Interviewer: The target is the sugar-specific transcriptional regulator TrmB from Halobacteria.

Target sequence: MLAGTPTVVEIVDTLLDLPARRESDESELAELAGVSRRSAQSHTETLVRAGVLTEVPGTTPQRYRVDEDSEVVEHLWELDAAVARSGPTRD

Starting binder: SDAFEDLLEFIYHRIEEAVEKMVEAAEDDDDDDDYDEFYEKIKEIAEYAKKLVEALGGTFDEDSFLYYVAKRIKEKLKKK

A model of the two together, with the target as the first chain:
């Protein structure tokens, strides 16, 4: 945990690459991010409280979607785009 | 468990990626202006990082952040 890339970074990086309307349960998120299911479960709860994820009602197992209306998500996308612009321009 | 700390870790890791990209791009360029260009890009990133931290209810010391990143860029360039 103290060495290498933190699991929360892997999860957020994965979420920022998903289509905005993609619905995923915790197992799918863990697989996509390359983290353990328990790590995905723990961080999913935190990210819902932070306004990054929202729960999709009426789903079993519970599915989540990136909260497109969240100010936090908007700033995350803007930060990610600014970092991408820091590299060489293609085309 | 703490969303603020989790997202702050994300911010710093994203910054390290940006520094690596800037250093890599500088290898192919003879122009000393790259340093000023890097600072402008880092300022933009800092503005978004500040907005994110404030949205979570925290405070973001932009000047300390910019100083840290400038130091990291200089270190990376010297290792080449």
């Amino acid at each position: 945990m103290l060495a290498g890339t933190p699991t929360v970074v892997e999860i957020v990086d994965t979420l920022l690459d998903l289509p905005a309307r993609r619905e995923s349960d915790e197992s799918e998120l863990a697989e996509l991010a390359g983290v353990s299911r328990r790590s995905a479960q723990s961080h999913t709860e935190t990210l819902v409280r932070a306004g990054v994820l929202t729960e999709v009602p009426g789903t079993t197992p519970q599915r989540y979607r990136v909260d497109e209306d969240s100010e936090v998500v908007e700033h995350l996308w803007e930060l990610d785009a600014a970092v991408a612009r820091s590299g060489p321009t293609r085309d | 468990s703490d969303a603020f700390e989790d997202l702050l870790e994300f911010i710093y890791h994203r910054i390290e990626e940006a520094v690596e990209k800037m250093v890599e791009a500088a290898e192919d360029d003879d122009d000393d202006d790259d340093y000023d260009e890097f600072y402008e890009k880092i300022k933009e990133i800092a503005e978004y990082a500040k907005k994110l931290v404030e949205a979570l209810g925290g405070t973001f010391d932009e000047d300390s952040f910019l100083y840290y990143v400038a130091k990291r860029i200089k270190e990376k360039l010297k290792k080449k």

All structures and changes in binding discussed here are predictions, not measurements.

What does R14M+L56K do to the binder?

Designer: It ranks worse, and no reliable bound arrangement emerges. In the starting binder, R14 on helix 1 forms salt bridges with the target's D13 and D80, while L56 on helix 2 rests against the target's V72. Methionine removes a complementary charge and lysine puts a charge where a nonpolar contact was, so either could be responsible.

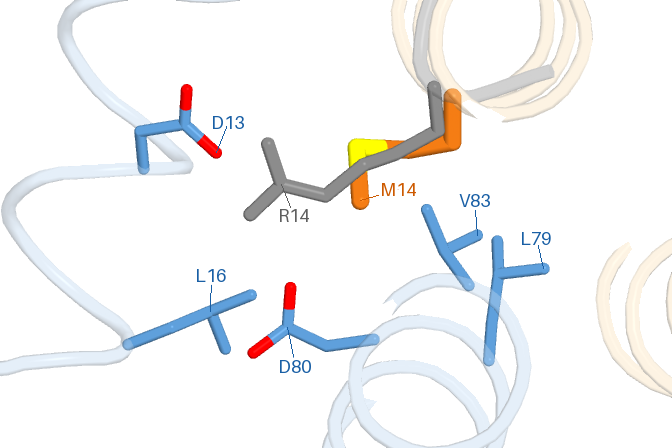
R14M near the target's D13, D80 and V83, with the old side chain gray, the new one orange and target residues blue. The close-ups each come from a single predicted structure, whose polar contacts are dashed; only those that persist from model to model count as bonds in the text.

Interviewer: How does F10Y+Y48H fare?

Designer: This design is superior by the score and becomes the parent sequence. On helix 1, Y10 keeps phenylalanine's contacts with the target's V9, V12, L16 and L76, and adds contact with D13 and a hydrogen bond to D80. A hydroxyl plausibly suits this border between nonpolar and acidic surface. On helix 2, H48 retains the target's E78 and L79 but gives up A82. Neither edit is tested alone.

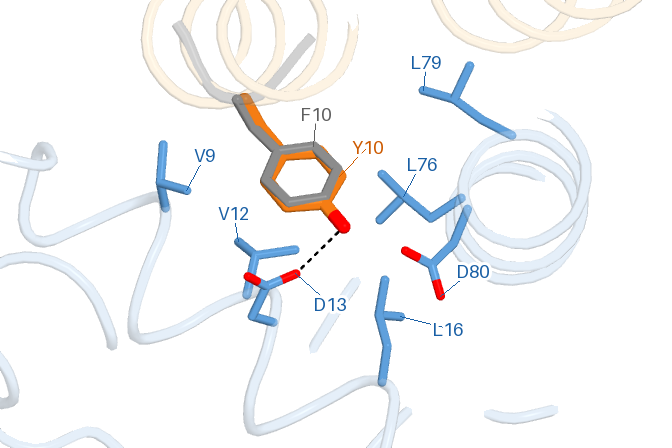
F10Y among the target's V9, V12, L76 and D80.

Interviewer: What about I45Y+A55R?

Designer: It ranks far worse, with no dependable placement of the binder. Both positions are on helix 2, where I45 meets the target's A82 and V83, and A55 meets its E71. Larger side chains may not fit this close approach, even though arginine could in principle pair with the glutamate.

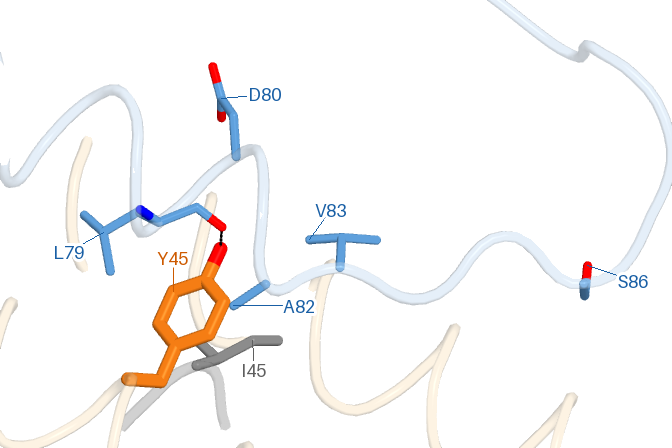
I45Y beside the target's L79, A82 and V83.

Interviewer: And R14K+K21N, both on helix 1?

Designer: That ranks better, and both edits join the parent sequence. K14 preserves the salt bridges to the target's D13 and D80. Where K21 simply lay against the target's G87, N21 also hydrogen-bonds to S86 and the backbone of V83. Those bonds may outweigh some contacts lost elsewhere, though the lysine could contribute too.

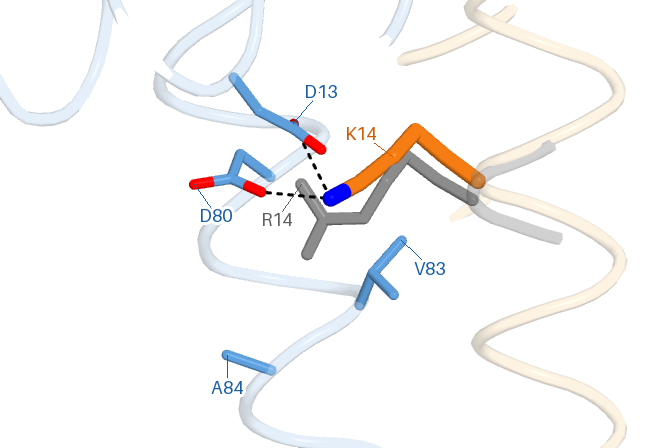
R14K with the target's D13, D80 and V83.

Interviewer: What happens with N21Q+L56D?

Designer: It is inferior by the score. Q21 keeps asparagine's hydrogen bonds, although it no longer nestles against the target's S86. D56 trades leucine's packing on the target's V72 for glancing contact with R49, A50 and V72. I suspect the aspartate, since a short charged group is a poor partner for valine.

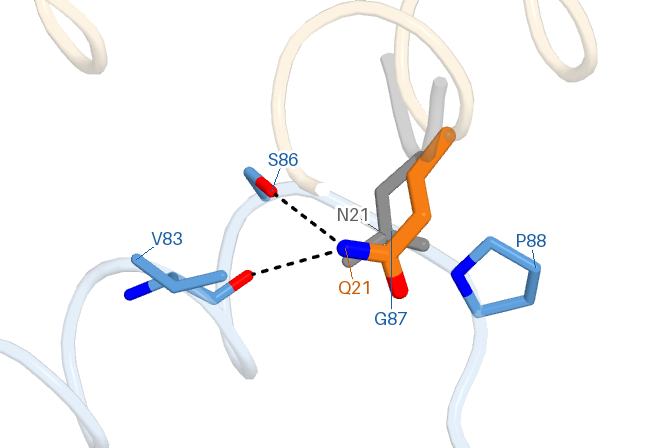
N21Q near the target's V83, S86 and G87.

Interviewer: How does D2E+E17V compare?

Designer: It ranks about level, so the parent sequence stays. In the binder's opening loop, the longer E2 makes a salt bridge with the target's R49, which D2 only brushes. On helix 1, V17 touches the target's V83 just as glutamate does. The added bridge brings no evident benefit, perhaps because it is exposed to water.

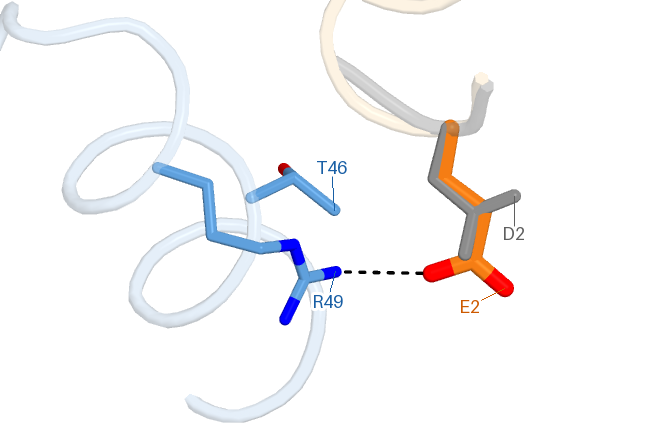
D2E beside the target's T46 and R49.

Interviewer: And Y10E+E17W?

Designer: The design is far inferior by the score. Without the ring, position 10 loses the target's V9 and L76, and its hydrogen bond to the target's D13 gives way to two negative charges close together. W17 still contacts the target's V83, while binder I45 loses it. Lost packing and repulsion at position 10 are the likelier causes, though tryptophan may add to the harm.

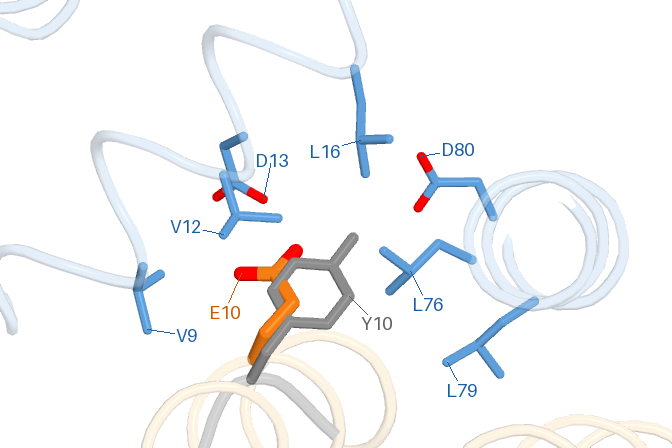
Y10E among the target's V9, V12, D13 and L76.

Interviewer: What comes of E9M+H48N?

Designer: The rank hardly changes, and the parent sequence stands. M9 on helix 1 lies against the target's P6 and V8, as glutamate does, and N48 keeps histidine's contacts with its E78 and L79. Both positions appear to tolerate different chemistry.

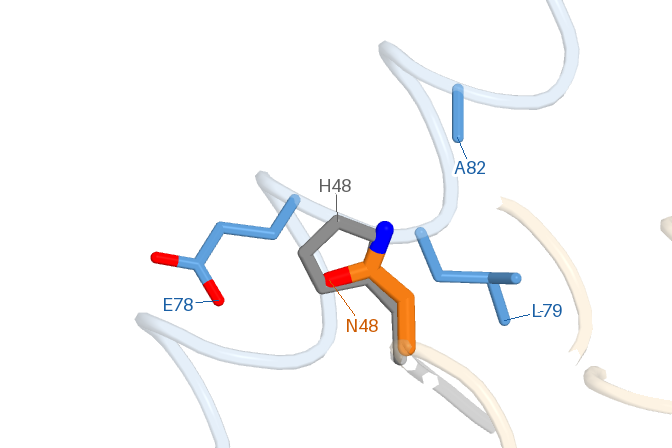
H48N next to the target's E78, L79 and A82.

Interviewer: What about N21Y by itself?

Designer: It is comparable by the score and is not kept. Tyrosine gives up asparagine's hydrogen bonds and spreads over the target's V83, S86, G87 and P88. With small shifts elsewhere, the broader packing seems to make up for the lost bonds.

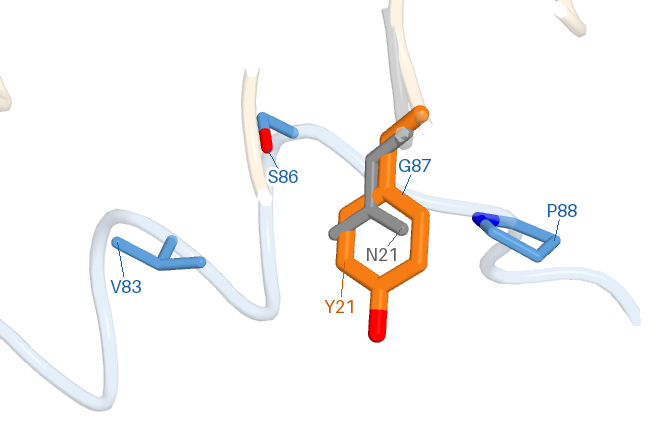
N21Y against the target's V83, S86, G87 and P88.

Interviewer: And E9I+N21Q?

Designer: This ties with the parent sequence, which remains. I9 keeps the target's P6 and V8. Q21 still bonds to the target's S86, while its backbone partner switches from V83 to G87. Glutamine seems acceptable here, which strengthens my suspicion of L56D in the earlier pair.

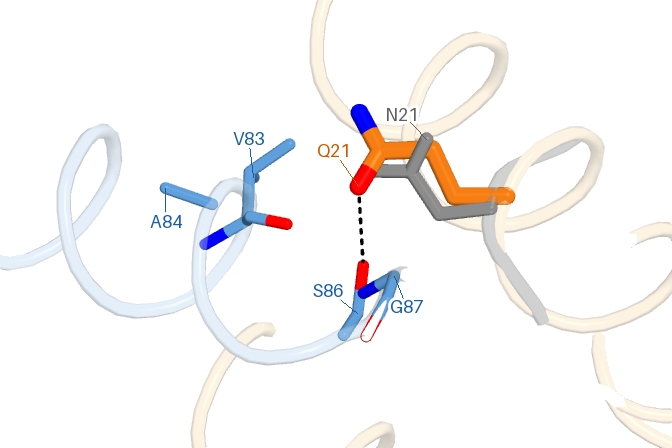
N21Q with the target's V83, S86 and G87.

Interviewer: How does D2E+N21H+E24A do?

Designer: It ranks much the same, so nothing carries forward. H21 reproduces asparagine's hydrogen bonds and packing, while A24 on helix 1 loses glutamate's contact with the target's P88. This time E2 only grazes the target's T46, so its bridge to R49 looks unreliable.

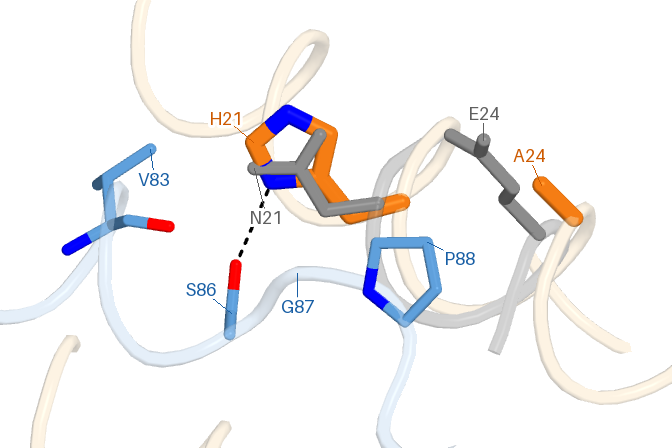
N21H and E24A near the target's V83, S86, G87 and P88.

Interviewer: What does A3P do?

Designer: It leaves the rank essentially unchanged and is set aside. Proline keeps alanine's contacts with the target's T46 and A50 and adds R49, whose hydrogen bond to the backbone of binder S1 is also new. Position 3 is at the start of helix 1, where proline is usually tolerated.

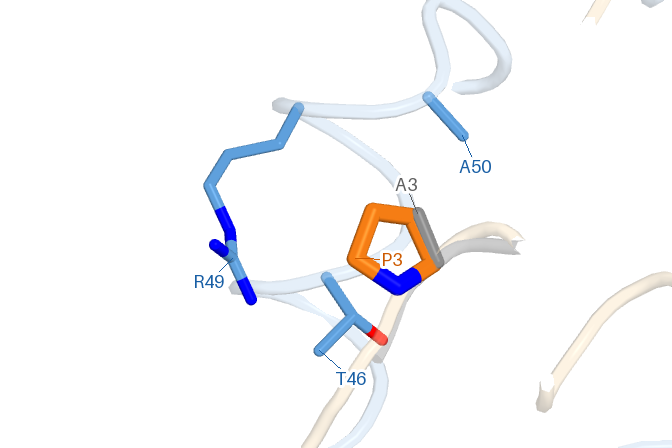
A3P beside the target's T46, R49 and A50.

Interviewer: And K14H+N21T?

Designer: That ranks worse. Histidine, usually uncharged, replaces the salt bridges to the target's D13 and D80 with a hydrogen bond to D13. T21 loses asparagine's hydrogen bonds and scarcely reaches the target's G87 and P88. Binder E17 and A18 also lose the target's V83. Missing charge, shorter reach or both could explain the drop.

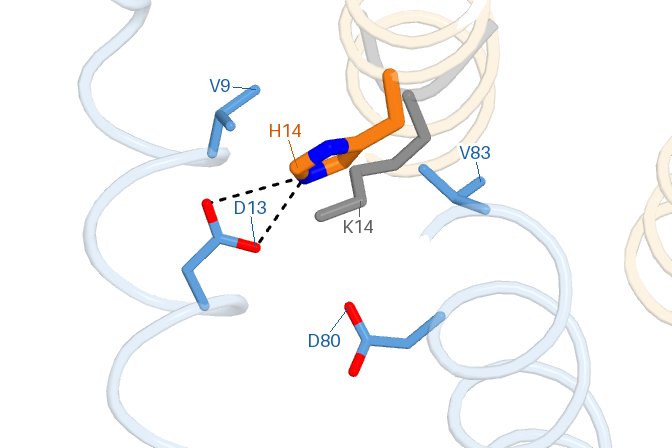
K14H near the target's D13, D80 and V83.

Interviewer: Where does N21Y+L52I land?

Designer: It is superior by the score, giving a new parent sequence. Y21 again exchanges hydrogen bonds for packing along the target's V83, S86, G87 and P88. On helix 2, I52 keeps the target's H75 and L76 but releases V72, while binder I11, K14 and I45 all gain contact with the target's L79. Because N21Y alone is neutral on the same parent sequence, the gain points to L52I or the combination, perhaps through closer seating around L79.

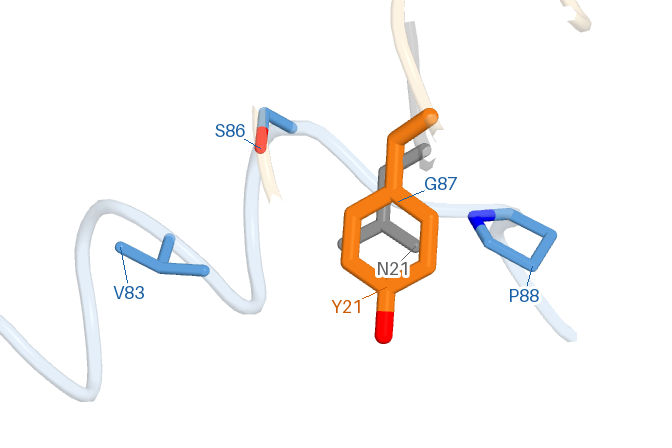
N21Y alongside the target's V83, S86, G87 and P88.

Interviewer: What about A3P+D6A+L7M on helix 1?

Designer: It ranks better, and all three edits carry forward. P3 again adds the target's R49. A6 gives up aspartate's hydrogen bond to the target's H43 and only skims V8. M7 keeps leucine's contacts with the target's A50 and V52 and extends to L76, so its flexible chain may fit that nonpolar patch well. A3P alone is neutral on an earlier parent sequence, but no edit here can take sole credit.

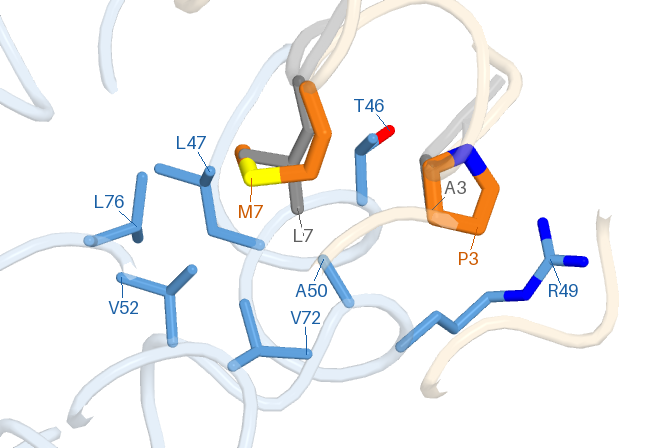
L7M and A3P with the target's T46, R49, A50, V52 and L76.

Interviewer: How does E9L fare?

Designer: It is on a par by the score, so glutamate stays. E9 rests on the target's P6, whereas leucine makes only faint contact with P6, V8 and V9. Like methionine and isoleucine, it suggests that nonpolar character gains little here.

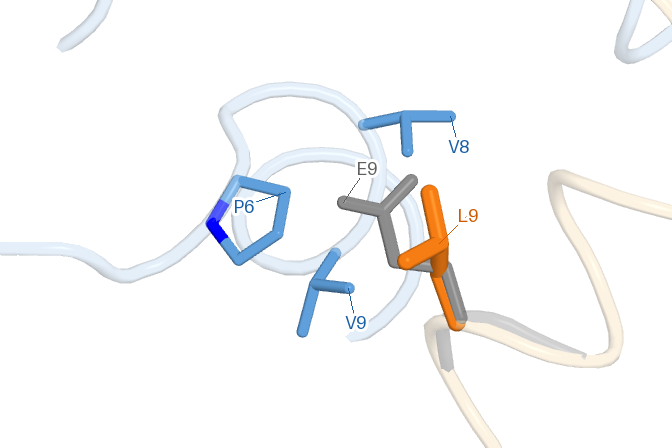
E9L near the target's P6, V8 and V9.

Interviewer: And D2N+M22Q?

Designer: The design ranks about even and is not adopted. N2, like aspartate, merely brushes the target's T46. On helix 1, Q22 replaces methionine's packing on the target's S86 with a hydrogen bond to its backbone, and binder A18 loses the target's V83. These changes may roughly cancel.

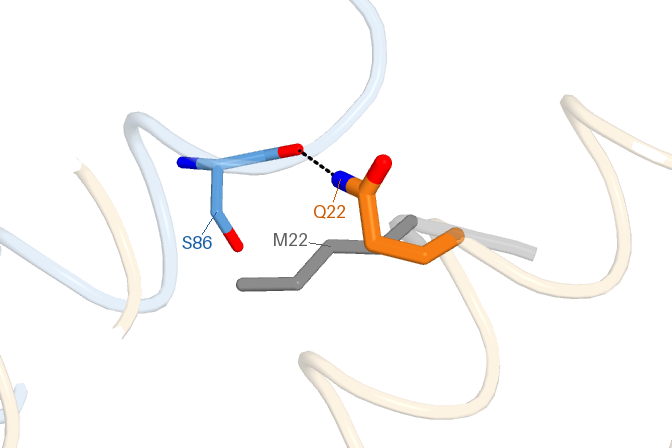
M22Q beside the target's S86.

Interviewer: What does V69A do?

Designer: It ranks better and enters the parent sequence. Position 69 is on binder helix 3, and neither valine nor alanine has lasting contact with the target, so the contacts do not explain the gain. Alanine favors helices and might help the binder's own fold, but that is conjecture.

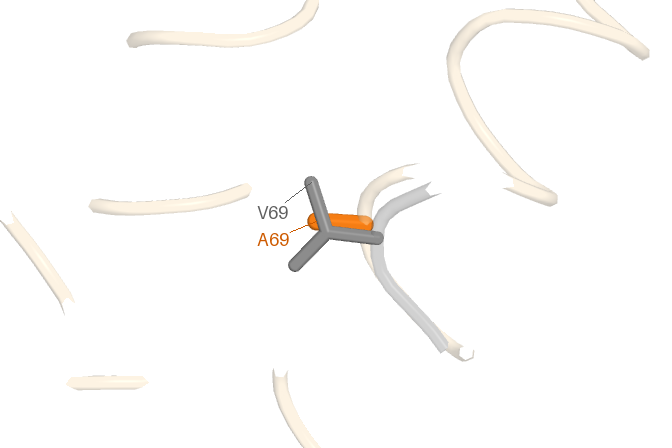
V69A, with no target residue close enough to be drawn.

Interviewer: Which design is best overall?

Designer: The one carrying A3P+D6A+L7M+F10Y+R14K+N21Y+Y48H+L52I+V69A. It ranks far better than the start, and its interface is predicted with confidence.

Final binder: SDPFEAMLEYIYHKIEEAVEYMVEAAEDDDDDDDYDEFYEKIKEIAEHAKKIVEALGGTFDEDSFLYYAAKRIKEKLKKK

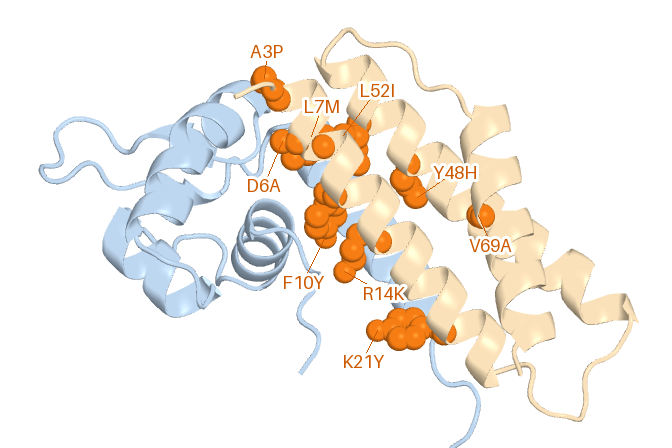
The final complex, with the target pale blue, the binder pale orange and side chains that differ from the start as orange spheres.

Interviewer: What does this target want from a binder?

Designer: The predictions favor two helices offering nonpolar packing, with polar groups matched to the target's D13 and D80. On binder helix 1, that means tyrosine at 10, covering the target's V9, V12 and L76 while hydrogen-bonding to those aspartates, and a positive residue such as lysine at 14. Methionine at 7 suits the target's A50, V52 and L76. Position 21 accepts either a ring or a hydrogen-bonding side chain long enough to reach the target's V83 and S86.

On binder helix 2, they favor isoleucine at 45 against the target's L79, A82 and V83, isoleucine at 52 against H75 and L76, alanine at 55, and leucine at 56 against V72. Binder E44 pairs with the target's R85, and histidine or asparagine serves at 48. Alanine is preferred at 69, away from the interface, while the edits at 2 and 9 seem to matter little.

The things to avoid, all inferred from combined edits, are an acid at 10, losing the charge at 14, a charge at 56, and added bulk at 45 and 55.